A binder at this site on the DUF7344 domain-containing protein from Halomarina has to deal with mixed chemistry. A helical stretch presents small, mostly nonpolar side chains beside a tyrosine and a histidine, while nearby loops carry glutamates. Covering the greasy patches sheds water, but any polar group buried along the way needs a new partner. All structures and binding outcomes here are computational predictions rather than measurements.

Target sequence: MTHTSNAATSTARDPETLPLSVAYDLVRDSSRREVVRLLSAHPGPWTVSSLATELAATEAEADAAAVVDEDPHTRAAVRLYHCHLPRFADADVVTFDAETGTVAPGEFLPSLLPLV

Starting design, a 93-residue minibinder: MAGFSRAARASLRRFVRQAAKAYRARKRGEPPERVKQFNRDALIQFYVFLYYNGRRYDREVERILYRELRKAGLSRREARRVIRKARRLARRA

Predicted starting complex, target first:
Amino acid sequence: MTHTSNAATSTARDPETLPLSVAYDLVRDSSRREVVRLLSAHPGPWTVSSLATELAATEAEADAAAVVDEDPHTRAAVRLYHCHLPRFADADVVTFDAETGTVAPGEFLPSLLPLV
Amino acid sequence: MAGFSRAARASLRRFVRQAAKAYRARKRGEPPERVKQFNRDALIQFYVFLYYNGRRYDREVERILYRELRKAGLSRREARRVIRKARRLARRA
Repeated sequence: MTHTSNAATSTARDPETLPLSVAYDLVRDSSRREVVRLLSAHPGPWTVSSLATELAATEAEADAAAVVDEDPHTRAAVRLYHCHLPRFADADVVTFDAETGTVAPGEFLPSLLPLV
Repeated sequence: MAGFSRAARASLRRFVRQAAKAYRARKRGEPPERVKQFNRDALIQFYVFLYYNGRRYDREVERILYRELRKAGLSRREARRVIRKARRLARRA
């Protein structure tokens, strides 16, 4: 019910840090590491399409046919929409508006930058 | 939209919206680059829909999609063209 931590410390709302286990899970994927680098260097806002363009240029060989039998840009955009951006948004690393396809840095993006 | 998860419904609605934008833009004579962008965004949303719908694309999905395209302002011919493309994409997925 309370602690190992009470309600004030049980969420990603910890004002100081993102939990390390969450941070490590988020940066295990090479595409997610690249998203962190891109958003940290150019805060945006980005569209899913513009992020996908950068990811396709960087990840073309690694993920060529893994999820969707389409070009690398389409594959990257689809993965961003259903996999990467929801995970980041759940951890407040990005803000993601699926209706407009817009992406921007969230509160905890700086917590991930040292890990990538 | 019976039998769809929330995520599948949302992505299908976004697909219909972007497809309708593409047809309206073409009718208005907007630049080809803008029409292409709407079509690309529609393609992305259709694949997101397939992901959330367990890659299922059957006659029931087609009936729902046709109805939504018509509600969004596509003519019968335009909606059928979108359905033919969606069917091809679903077979490849």

The binder's helix 2 lies against target T74, A77, V78, Y81 and H82. From helix 1, R14 and R17 form salt bridges with target E99, and from helix 4, R92 pairs with target E70. Every replacement is in the binder, and each mutant is built from and compared with the current lead, initially the starting design.

## Mutant 1: Y51R

Y51R is predicted to stabilize the complex. The tyrosine in helix 2 touches only target H82, whereas arginine's long, flexible chain also covers target V78, which may explain the gain. Binder Y52 picks up a hydrogen bond to the target's H82 backbone, while binder I44 loses touch with target Y81. This becomes the current lead.

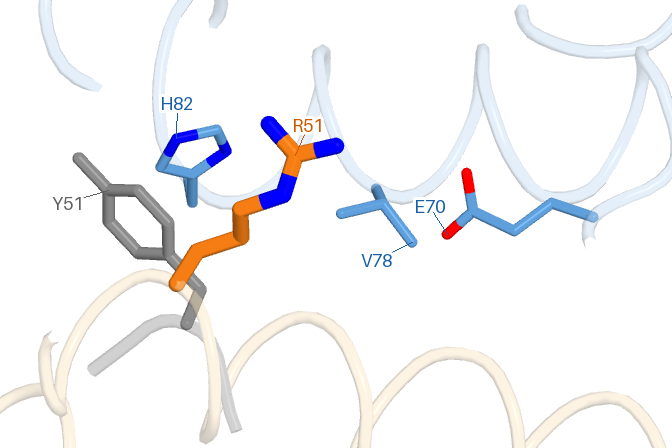
Y51R near target E70, V78 and H82, with the old side chain gray, the new one orange and target residues blue. Only one of the repeated predictions is pictured each time, with dashes for its possible hydrogen bonds; only those that persist from model to model count as bonds in the text.

## Mutant 2: A7P, Q45Y, R51Y

Together, A7P, Q45Y and R51Y are predicted to be strongly deleterious, and no reliable binding arrangement emerges. In the lead, A7 makes no lasting target contact, Q45 rests on target Y81, and R51 covers target V78 and H82. Proline could disturb helix 1, but the three effects cannot be separated.

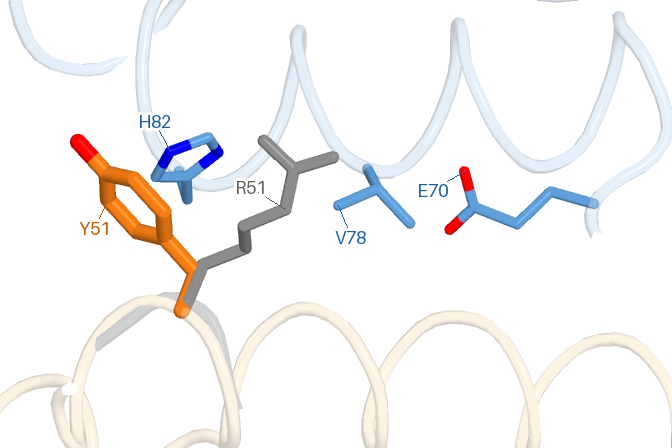
R51Y laid onto the earlier design's pose, near target E70, V78 and H82.

## Mutant 3: Y52D

With Y52D, predicted affinity falls sharply and the binder's placement becomes uncertain. The tyrosine lies against target H82 and hydrogen-bonds to its backbone. A short aspartate probably cannot supply that coverage with the present neighbors.

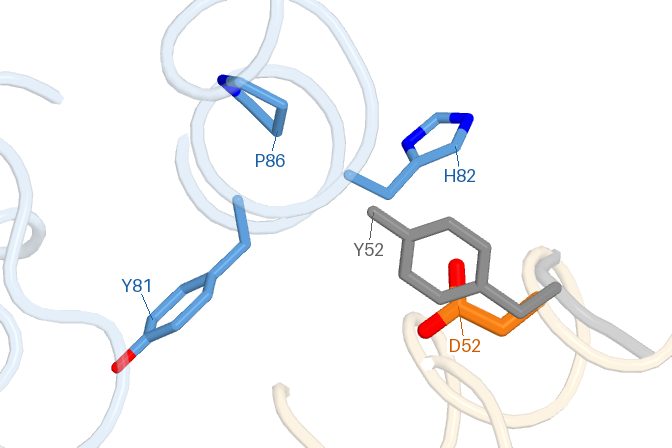
Y52D laid onto the earlier design's pose, near target Y81, H82 and P86.

## Mutant 4: L43Q

L43Q improves predicted binding. Leucine in helix 2 sits against target T74, while glutamine only grazes it. An amide may suit a partly exposed position, but the contacts do not explain the gain. The current lead now carries R51 and Q43.

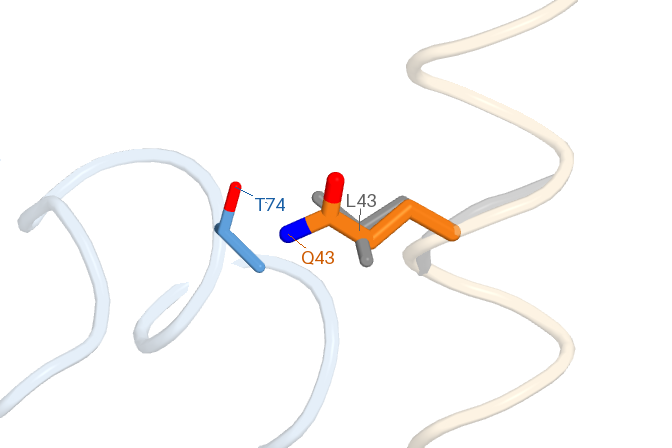
L43Q beside target T74.

## Mutant 5: Y47F, R51E, Y52I

Combining Y47F, R51E and Y52I is predicted to destabilize the complex greatly. Phenylalanine keeps the tyrosine's contacts with target T74 and V78. Both E51 and I52 still touch target H82, but position 51 loses target V78 and position 52 loses its backbone hydrogen bond. Either loss could contribute, as could bringing a negative charge toward an acidic target.

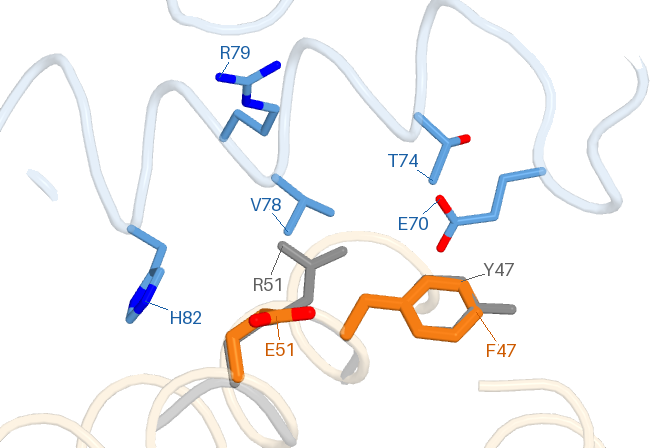
Y47F and R51E among target E70, T74, V78, R79 and H82.

## Mutant 6: R14Y, Q43Y, Y52M

Predicted binding is much reduced by R14Y, Q43Y and Y52M, leaving no dependable model of the complex. Tyrosine cannot reproduce R14's salt bridge to target E99, and methionine is a poor substitute for Y52's hydrogen bond to target H82. Position 43, only lightly touching target T74, also gains bulk. Their individual costs are unknown.

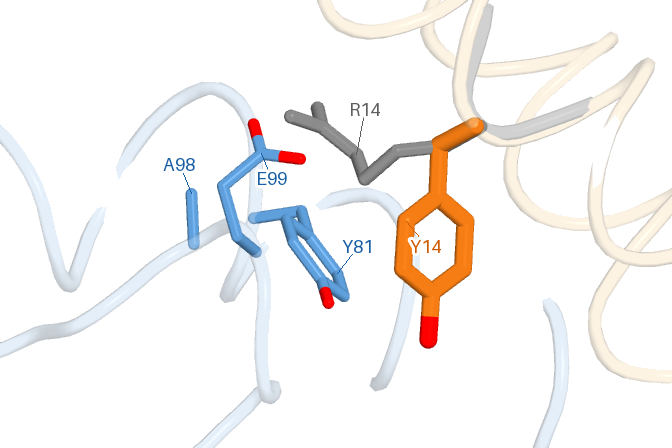
R14Y laid onto the earlier design's pose, near target Y81, A98 and E99.

## Mutant 7: Y52D

Y52D, this time with Q43 present, is predicted to be highly deleterious. Aspartate hydrogen-bonds to target H82, but the ring's packing and its bond to that residue's backbone are gone. In this setting, the new polar contact apparently does not compensate.

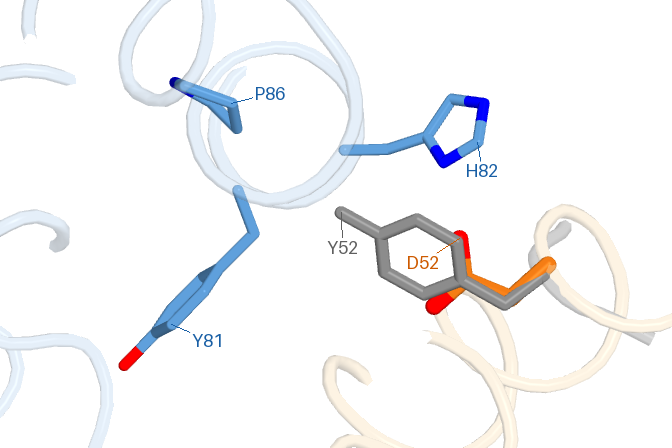
Y52D beside target Y81, H82 and P86.

## Mutant 8: R51Y

Restoring tyrosine with R51Y lowers predicted affinity. Position 51 keeps target H82 but gives up V78, mirroring mutant 1. Binder Q43 and Y47 gain hydrogen bonds to target E70, and binder R92 gains one to the target's D69 backbone. Even so, the lost nonpolar contact seems to matter more.

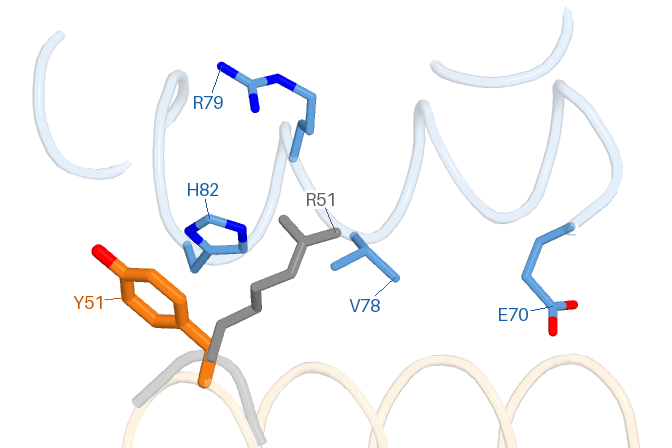
R51Y near target E70, V78, R79 and H82.

## Mutant 9: R14H, I44W, Q45L

R14H, I44W and Q45L are jointly predicted to destabilize the complex severely, and the binder has no well-defined position. Histidine is shorter than R14 and usually neutral, a poor match for target E99. Tryptophan may crowd target A77, where I44 sits, and leucine cannot keep Q45's hydrogen bond to target Y81. Any of these could be responsible.

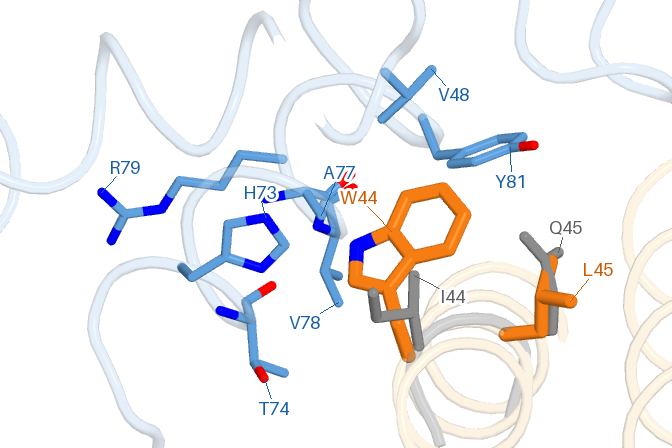
I44W and Q45L laid onto the earlier design's pose, near target H73, T74, A77, V78 and Y81.

## Mutant 10: Y52Q

Y52Q causes a large fall in predicted affinity. Glutamine makes only a glancing contact with target H82, in place of tyrosine's packing and backbone hydrogen bond. With Y47 and R51 as neighbors, the ring appears hard to replace.

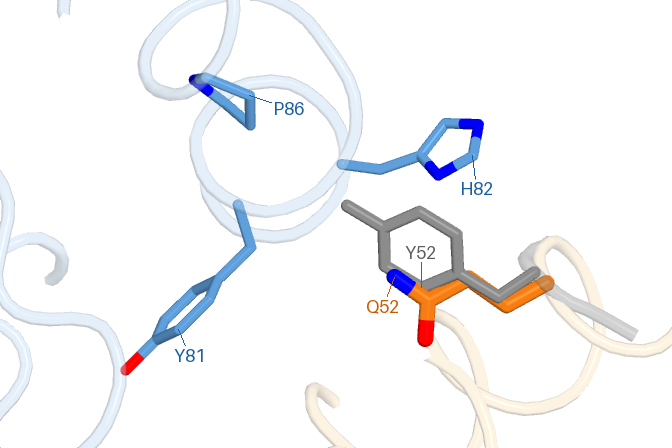
Y52Q beside target Y81, H82 and P86.

## Mutant 11: Y47L, R51Y, Y52D

The combination of Y47L, R51Y and Y52D is predicted to be beneficial. Position 47 trades target T74 for E70 while keeping V78. Y51 now covers target V68 as well as V78 and H82, and hydrogen-bonds to the target's V67 backbone. D52 hydrogen-bonds to target H82. Elsewhere, binder R14 reaches target Y81, and binder Q43 and R92 engage target E70 through a hydrogen bond and a salt bridge, respectively.

R51Y and Y52D each reduce predicted binding alone, so context matters. Perhaps the smaller leucine makes room for Y51 to reach the target's loop, but Y47L is never tested alone and cannot take the credit. All three replacements pass into the current lead.

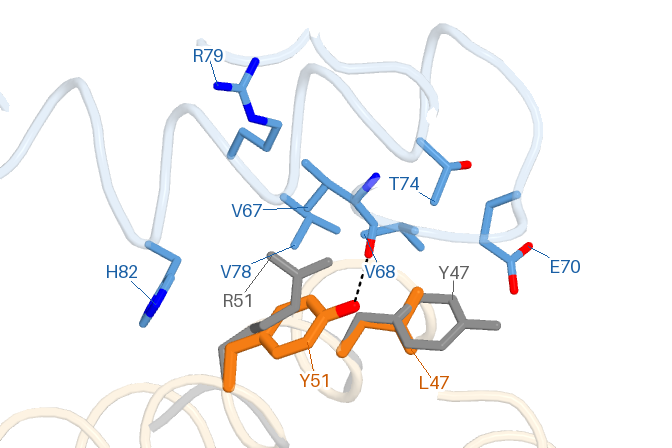
R51Y and Y47L among target V67, V68, E70, T74, V78, R79 and H82.

## Mutant 12: Y51G

Y51G greatly reduces predicted binding. Glycine hardly reaches target H82 and loses the tyrosine's links to target V67, V68 and V78; it also tends to weaken helices. Binder I44 gains target Y81, but R14 loses it, and binder Q43 and L47 leave target E70. The ring thus seems to support contacts beyond its own.

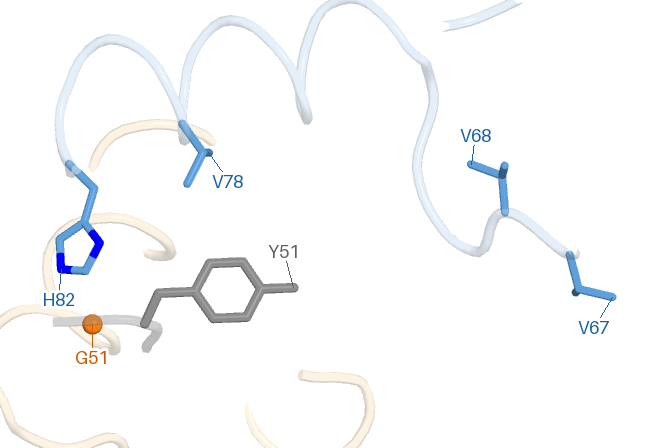
Y51G near target V67, V68, V78 and H82.

## Mutant 13: Y51H

Predicted affinity drops steeply with Y51H. The smaller ring retains only target H82, presumably lacking the reach for the target's valines. Binder Q43 and L47 lose target E70 and D52 loses its hydrogen bond to target H82, although binder I44 gains target T74. Aromatic character alone appears insufficient.

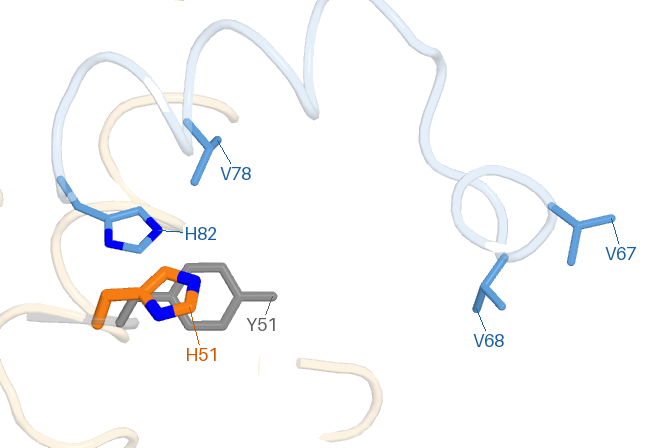
Y51H near target V67, V68, V78 and H82.

## Mutant 14: R14H, Y51A, R92P

R14H, Y51A and R92P together are predicted to be very deleterious, with no trustworthy docked structure. They remove the arginines that pair with target E99 and E70, along with the ring spanning target V68, V78 and H82. Proline may also distort helix 4. No single cause can be picked out.

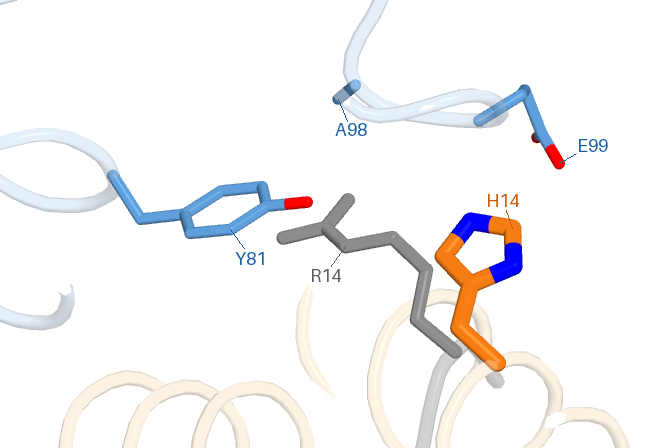
R14H near target Y81, A98 and E99.

## Mutant 15: I44Y

I44Y is predicted to destabilize the complex markedly, and the binder's position is unresolved. Isoleucine fits against the small target A77. A tyrosine there may hold the two helices apart, which would also fit the result for the tryptophan-containing mutant 9.

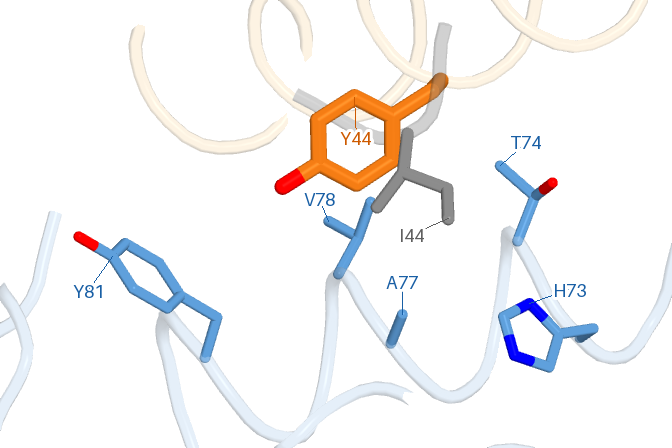
I44Y near target H73, T74, A77, V78 and Y81.

## Mutant 16: A10S, Q45E, D52E

With A10S, Q45E and D52E, predicted binding is heavily reduced and no convincing complex forms. A10 in helix 1 has no persistent target contact. Q45E puts a charge where an amide bonds to target Y81, and D52E lengthens the side chain that bonds to target H82. Either might upset a hydrogen bond, but neither is isolated.

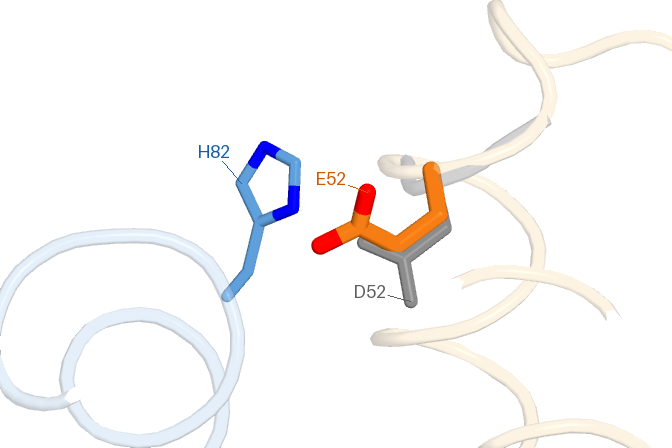
D52E laid onto the earlier design's pose, beside target H82.

## Mutant 17: Q45L

Q45L lowers predicted affinity substantially. Leucine still lies against target Y81 but cannot hydrogen-bond to it. Binder I44 gains contact with that ring while binder R14 loses it. Target Y81 appears to need a polar partner as well as cover.

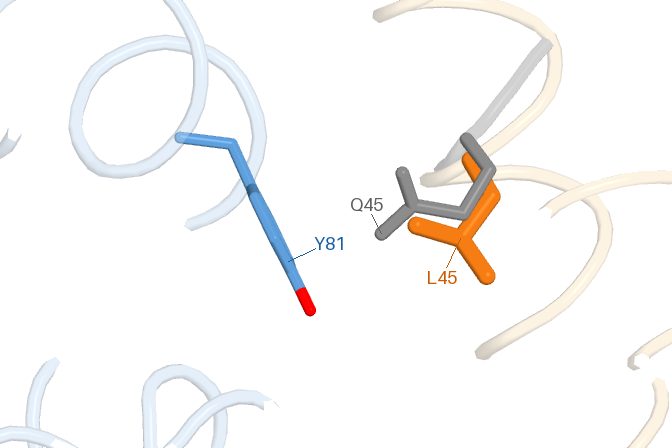
Q45L beside target Y81.

## What the target wants

The best design is mutant 11, with predicted binding far better than the start and a confidently modelled interface. Its net replacements are L43Q, Y47L and Y52D, with position 51 back at tyrosine.

Final sequence: MAGFSRAARASLRRFVRQAAKAYRARKRGEPPERVKQFNRDAQIQFLVFLYDNGRRYDREVERILYRELRKAGLSRREARRVIRKARRLARRA

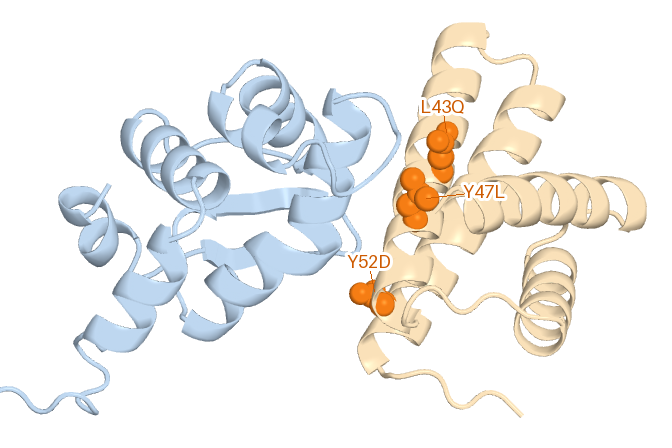
The final complex, with the target pale blue, the binder pale orange and side chains that differ from the start as orange spheres.

The predictions favor an interface carried by binder helix 2, with moderately sized nonpolar side chains at its center: I44 against target A77, L47 against target V78, and the untested V48 against target V78 and Y81. Position 51 does best with a long side chain covering both target V78 and H82. Arginine serves beside Y47 and Y52, while tyrosine serves beside L47 and D52, where it also reaches the target's V67–V68 loop.

Around this center, the models favor polar partners: binder Q45 for target Y81, Q43 for target E70, and D52 for target H82, the last only together with L47 and Y51. Binder R14 and R92 match target E99 and E70, though neither is replaced alone.

The predictions argue against a bulky ring at 44, a purely nonpolar side chain at 45, and a short one at 51. Positions 47, 51 and 52 are best chosen as a set, because a replacement predicted to be deleterious alone can belong to a beneficial combination.